Scientist: The target is a Zn-ribbon domain-containing OB-fold protein from a Nitrososphaerota archaeon, possibly just one domain of it. Where does the binder sit?

Colleague: On a surface of helices, strands and loops, mixing hydrophobic and charged side chains. All structures and effects here are computed predictions, not measurements.

Scientist: The target sequence is MTIKERLTSLRDARTWEDKIPFHYEYTAGEAGERFLRGLIDGKILGARCENCQLTYLPPKMYCTNCFREIASFRDLGLKGRIAALTEAYVDFAGERVEKPYLIAFVTFADAKGGIIQRVTGSKPRIGSRVVARLKPRERRTGAITDILSFVVER

The starting binder, a nanobody, is QVQLVESGGGLVQPGGSLRLSCAASGSSLIPSNMGWYRQAPGEQRESVASMGRFGRTKYADSVKGRFTISRDNAKNTVALQMNSLKPEDTAVYYCHAELARFIFLFDYWGQGTQVTVSS

Numbering is sequential along each chain, with no antibody scheme. Binder F54, in CDR2, lies against target E33, L36, R37, I40 and G142, while A100, in CDR3, grazes target A143 and T145. How do F54L and A100F affect the favourability of binding?

Colleague: It is predicted to go down, and the mutant has no reliable pose. Leucine may fill the ring's space poorly, or phenylalanine may crowd position 100.

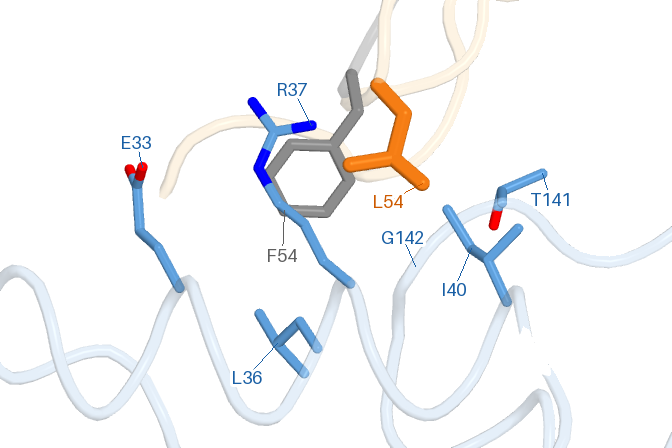
F54L, laid onto the earlier pose near target L36, R37 and I40, with the old side chain gray, the new one orange and target residues blue. The close-ups each come from a single predicted structure, whose polar contacts are dashed; the discussion ignores those that don't recur across predictions.

Scientist: Binder L105, in CDR3, rests on target T145. Does combining L105W with F54Y and A100P reduce affinity?

Colleague: Yes, predicted affinity decreases, and the placement is uncertain. Two side chains grow and proline constrains the backbone, so any of them could disturb the fit.

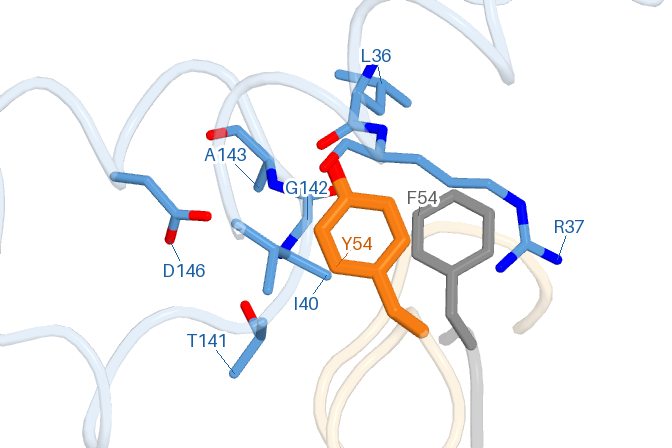
F54Y, laid onto the earlier pose near target L36, R37, I40 and G142.

Scientist: In CDR2, R56 hydrogen-bonds to the backbone of target R137 and touches E138, while K58 bonds to the E138 backbone. After R56E and K58E, how well does it bind?

Colleague: Probably less well, and the model settles on no pose. Glutamate cannot donate those hydrogen bonds, and target E138 may repel it.

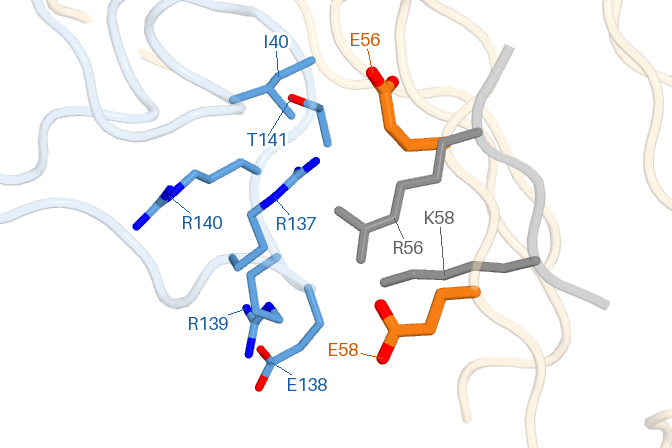
R56E and K58E beside target R137, E138 and R140.

Scientist: S32, in CDR1, brushes target T141 and A143, and F102, in CDR3, contacts target I103 and I116. Imagine a version with S32L and F102M. How would its affinity compare?

Colleague: Lower, by prediction, with no dependable geometry. Flexible methionine may cover the isoleucines less well than a ring, or leucine may fit badly at 32.

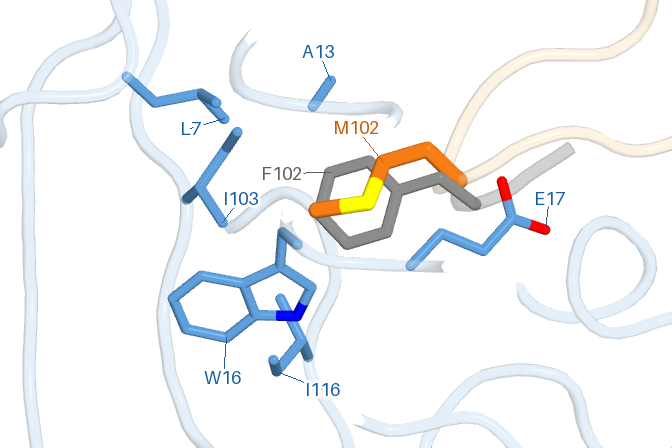
F102M, laid onto the earlier pose near target I103 and I116.

Scientist: R53, in CDR2, forms a salt bridge with target E33, and F106, in CDR3, leans on target F92. Would an R53E and F106L mutant lose grip?

Colleague: Yes, its grip is expected to loosen, and its position is unresolved. Like charges facing each other are a plausible cause, though F106L may contribute. The starting sequence remains the working design.

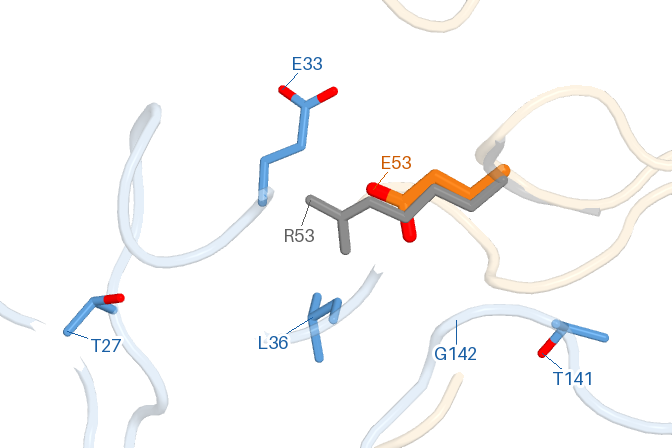
R53E near target T27, E33 and L36.

Scientist: Binder S32 only skims target T141 and A143, and G52, in CDR2, has no lasting contact. How do S32N and G52T affect the favourability of binding?

Colleague: It goes up greatly in the prediction, making this the working design. N32 hydrogen-bonds to target T141 and nestles against it and A143, while T52 also meets T141. The pose shifts, and binder F54 leaves target E33. Enclosing T141 more closely may explain the gain, but neither mutation is isolated.

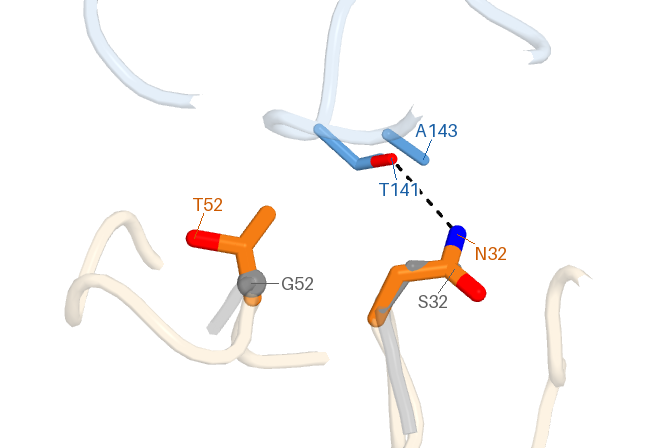
S32N and G52T beside target T141 and A143.

Scientist: The binder's I103, in CDR3, touches the target's own I103 and Q117, and binder F106 still meets target F92. Do I103Y and F106Y reduce affinity?

Colleague: Yes, computed affinity falls sharply, leaving no trustworthy pose. Tyrosine may be too bulky against the target's strands at 103, though the added hydroxyl at 106 could also matter.

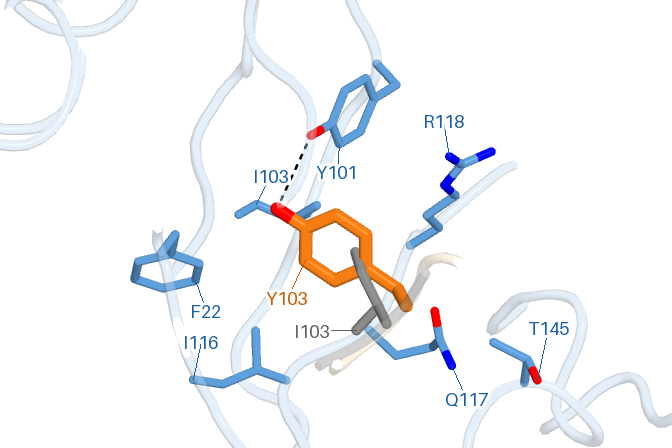
I103Y near target Y101, I103, I116, Q117 and R118.

Scientist: Binder L105 lies on target T145. After L105E alone, how well does it bind?

Colleague: Probably better than before, so it joins the working design. E105 keeps the T145 contact and adds a salt bridge with target K135, the likely source of the gain. The pose shifts too, returning binder F54 to target E33.

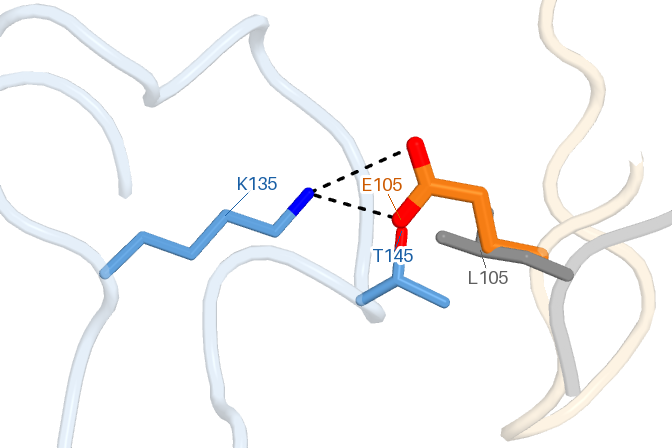
L105E beside target K135 and T145.

Scientist: N33, in CDR1, touches target T141, while R101 and F106, in CDR3, both touch target F92. How would a version with N33L, R101E and F106V compare?

Colleague: Its predicted affinity is higher, and all three carry forward. Each keeps its partner. Binder I103 gains target I116, while binder R56 loses its bond to the R137 backbone. Leucine may suit the methyl group of T141, but the contacts don't single out a cause.

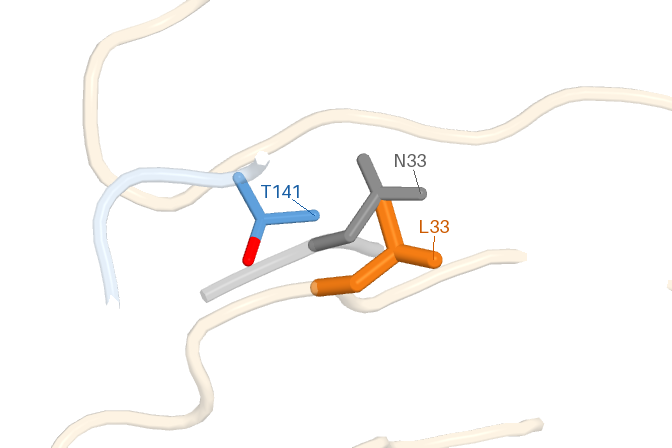
N33L beside target T141.

Scientist: Binder R53 still pairs with target E33, and V106 sits against target F92. Would R53I with V106F lose grip?

Colleague: Yes, the modelled grip loosens greatly. I53 has no salt bridge and merely grazes target T141 and G142, while F106 keeps F92. Binder F54 gains target I40, but binder I103 loses I116. Both mutants lacking R53 fare worse, suggesting that the charge pair matters, although both also change 106.

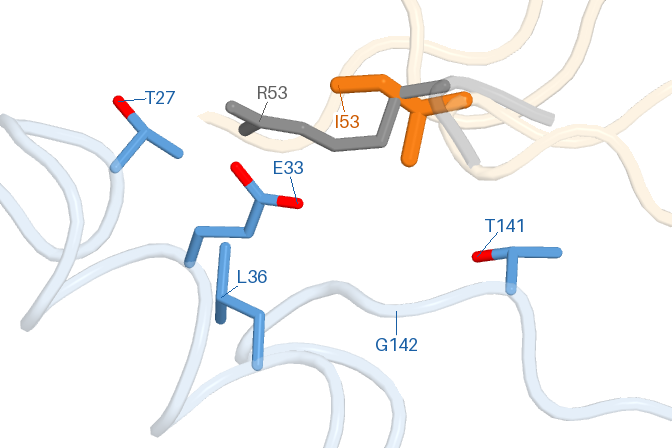
R53I near target E33, T141 and G142.

Scientist: L29, in CDR1, has no persistent contact, and N32 hydrogen-bonds to target T141 and touches A143. How do L29S and N32S affect the favourability of binding?

Colleague: It is essentially unaffected in the prediction, so the working design stays. S29 finds no partner, and S32 only brushes T141 and A143. Binder I103 loses a backbone hydrogen bond to target R118, while binder E98 gains a salt bridge with target K135. That may compensate, or N32's bond may be dispensable.

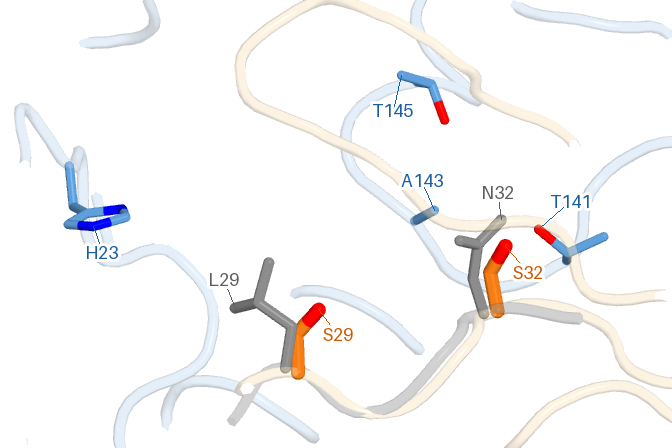
N32S and L29S, shown with target T141, A143 and T145.

Scientist: Binder F54 now lies against target E33, L36, R37 and G142, with V106 still at target F92. Do F54Y and V106Y reduce affinity?

Colleague: Yes, predicted affinity drops steeply. Y54 hydrogen-bonds to E33 and touches R37, I40 and G142, but leaves L36. Y106 touches F92 and bonds to its backbone, while binder I103 loses target I116. The new hydrogen bonds apparently don't repay the altered packing.

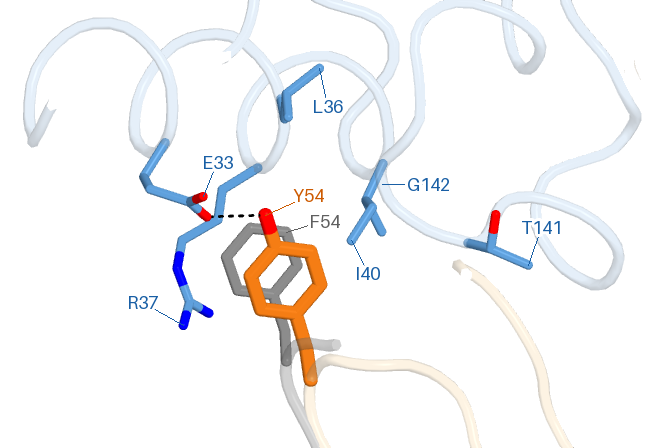
F54Y among target E33, L36, R37 and I40.

Scientist: Binder I103 contacts target I103, I116, Q117 and R118, with a backbone hydrogen bond to R118. After I103L with F54Y, how well does it bind?

Colleague: Probably far less well. Y54 again bonds to target E33 and trades L36 for I40. L103 keeps only target I103 and Q117, losing the backbone bond. Binder F102 gains target I103, and binder L33 loses T141. Isoleucine's branching near the backbone may suit these strands better, though Y54 could be responsible too.

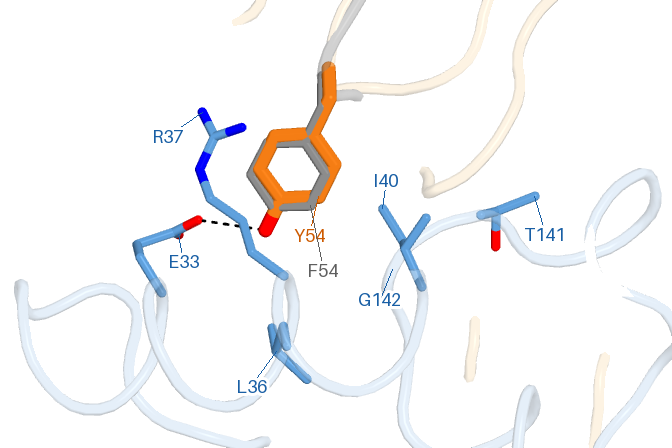
F54Y near target E33, R37, I40 and G142.

Scientist: Binder L33 touches target T141, and F54 lies against the helix carrying target L36 and R37. How would a version with L33A and F54A compare?

Colleague: Its expected affinity is much lower, with no convincing pose. Two alanines probably leave too little hydrophobic surface to bury.

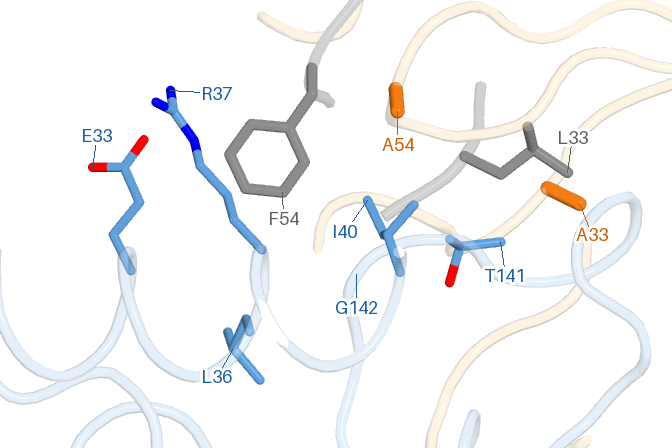
F54A and L33A near target L36, R37, T141 and G142.

Scientist: Binder N32 bonds to target T141, and E105 pairs with target K135 while touching T145. Would N32S with E105L lose grip?

Colleague: Yes, the predicted grip loosens considerably. S32 loses its bond, and L105 keeps only T145. Binder R56 regains the target R137 backbone, but binder I103 loses I116. Since N32S was tolerated earlier and L105E helped alone, the missing salt bridge is the likelier cause.

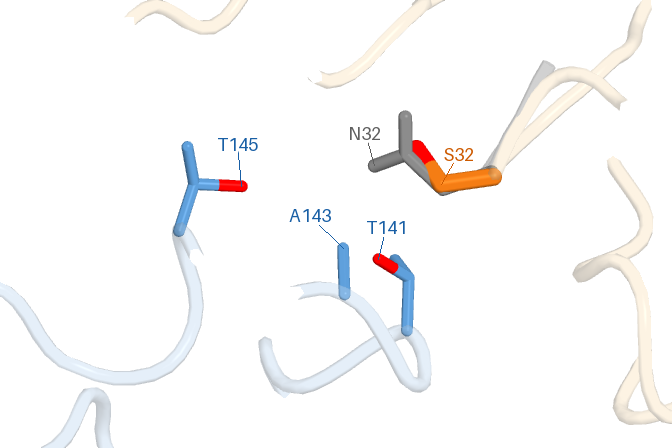
N32S near target T141, A143 and T145.

Scientist: Binder N32 and L33 both contact target T141, and E98, in CDR3, grazes target K135 and T141. How do N32G, L33V and E98F affect the favourability of binding?

Colleague: It goes far down in the model. G32 just skims T141, V33 still touches it, and F98 only brushes K135, T141 and T145. Binder F54, F102 and I103 gain contacts, but T52 leaves target T141, K58 loses its backbone bond, and I103 leaves I116. A looser fit around T141 may contribute, as may removing an acid near K135.

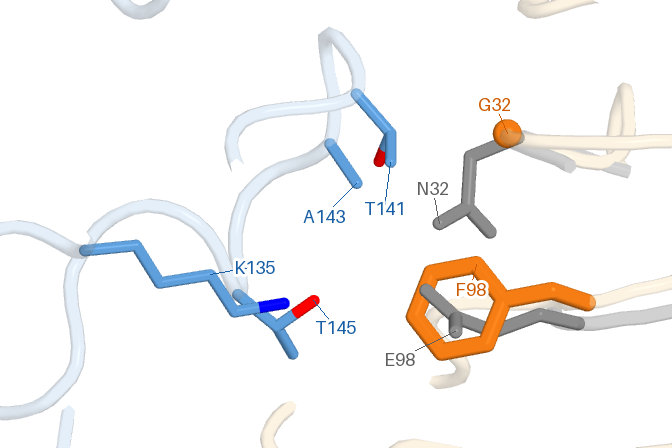
N32G and E98F near target K135, T141 and T145.

Scientist: Binder N32 bonds to target T141, K58 bonds to the target E138 backbone, and E101 touches target F92. Do N32S, K58T and E101R reduce affinity?

Colleague: No, predicted affinity seems steady, and the working design stays. S32 makes only glancing contact, T58 has no steady partner, and R101 still touches F92. Binder R56 regains the target R137 backbone and binder E98 pairs with target K135, perhaps offsetting the losses.

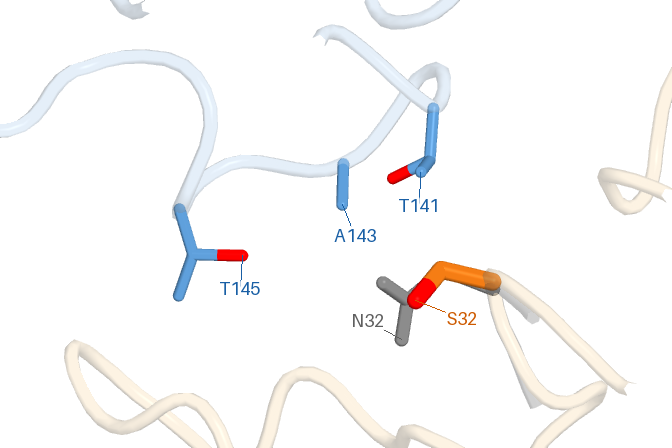
N32S beside target T141 and A143.

Scientist: Which design is best overall?

Colleague: The one carrying S32N, N33L, G52T, R101E, L105E and F106V. It is predicted to bind far better than the start, with a confidently modelled interface. Its sequence is QVQLVESGGGLVQPGGSLRLSCAASGSSLIPNLMGWYRQAPGEQRESVASMTRFGRTKYADSVKGRFTISRDNAKNTVALQMNSLKPEDTAVYYCHAELAEFIFEVDYWGQGTQVTVSS

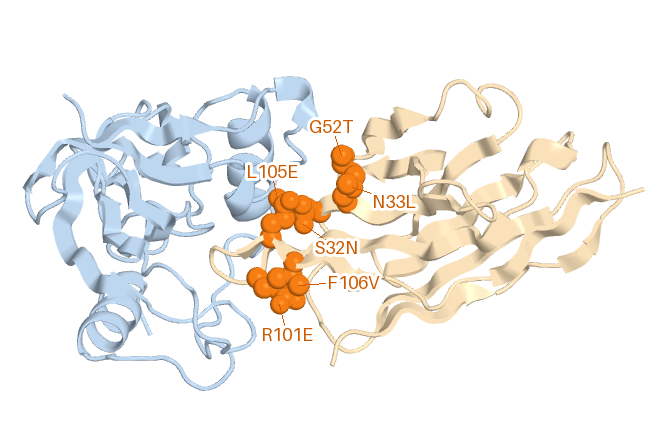
The final complex, with the target pale blue, the binder pale orange and the side chains that differ from the start as orange spheres.

Scientist: What does this target want from a binder?

Colleague: The predictions favor an acid at binder position 105 facing target K135, the only change tested alone. They also favor arginine at 53 opposite target E33, phenylalanine at 54 against L36 and R37, and isoleucine at 103 along I116 to R118. Binder F102 covers target I116, and F104, never varied, spans D91, F92, Y101 and R118.

Around target T141, they favor threonine at 52 and leucine at 33, with asparagine or serine at 32. Valine suits 106, while 29, 58 and 101 appear more tolerant. What they disfavor, always in combination with other mutations, is replacing F54 or I103, removing the charge at 53, making 56 and 58 both acidic, and putting tyrosine at 106, even where it adds a hydrogen bond.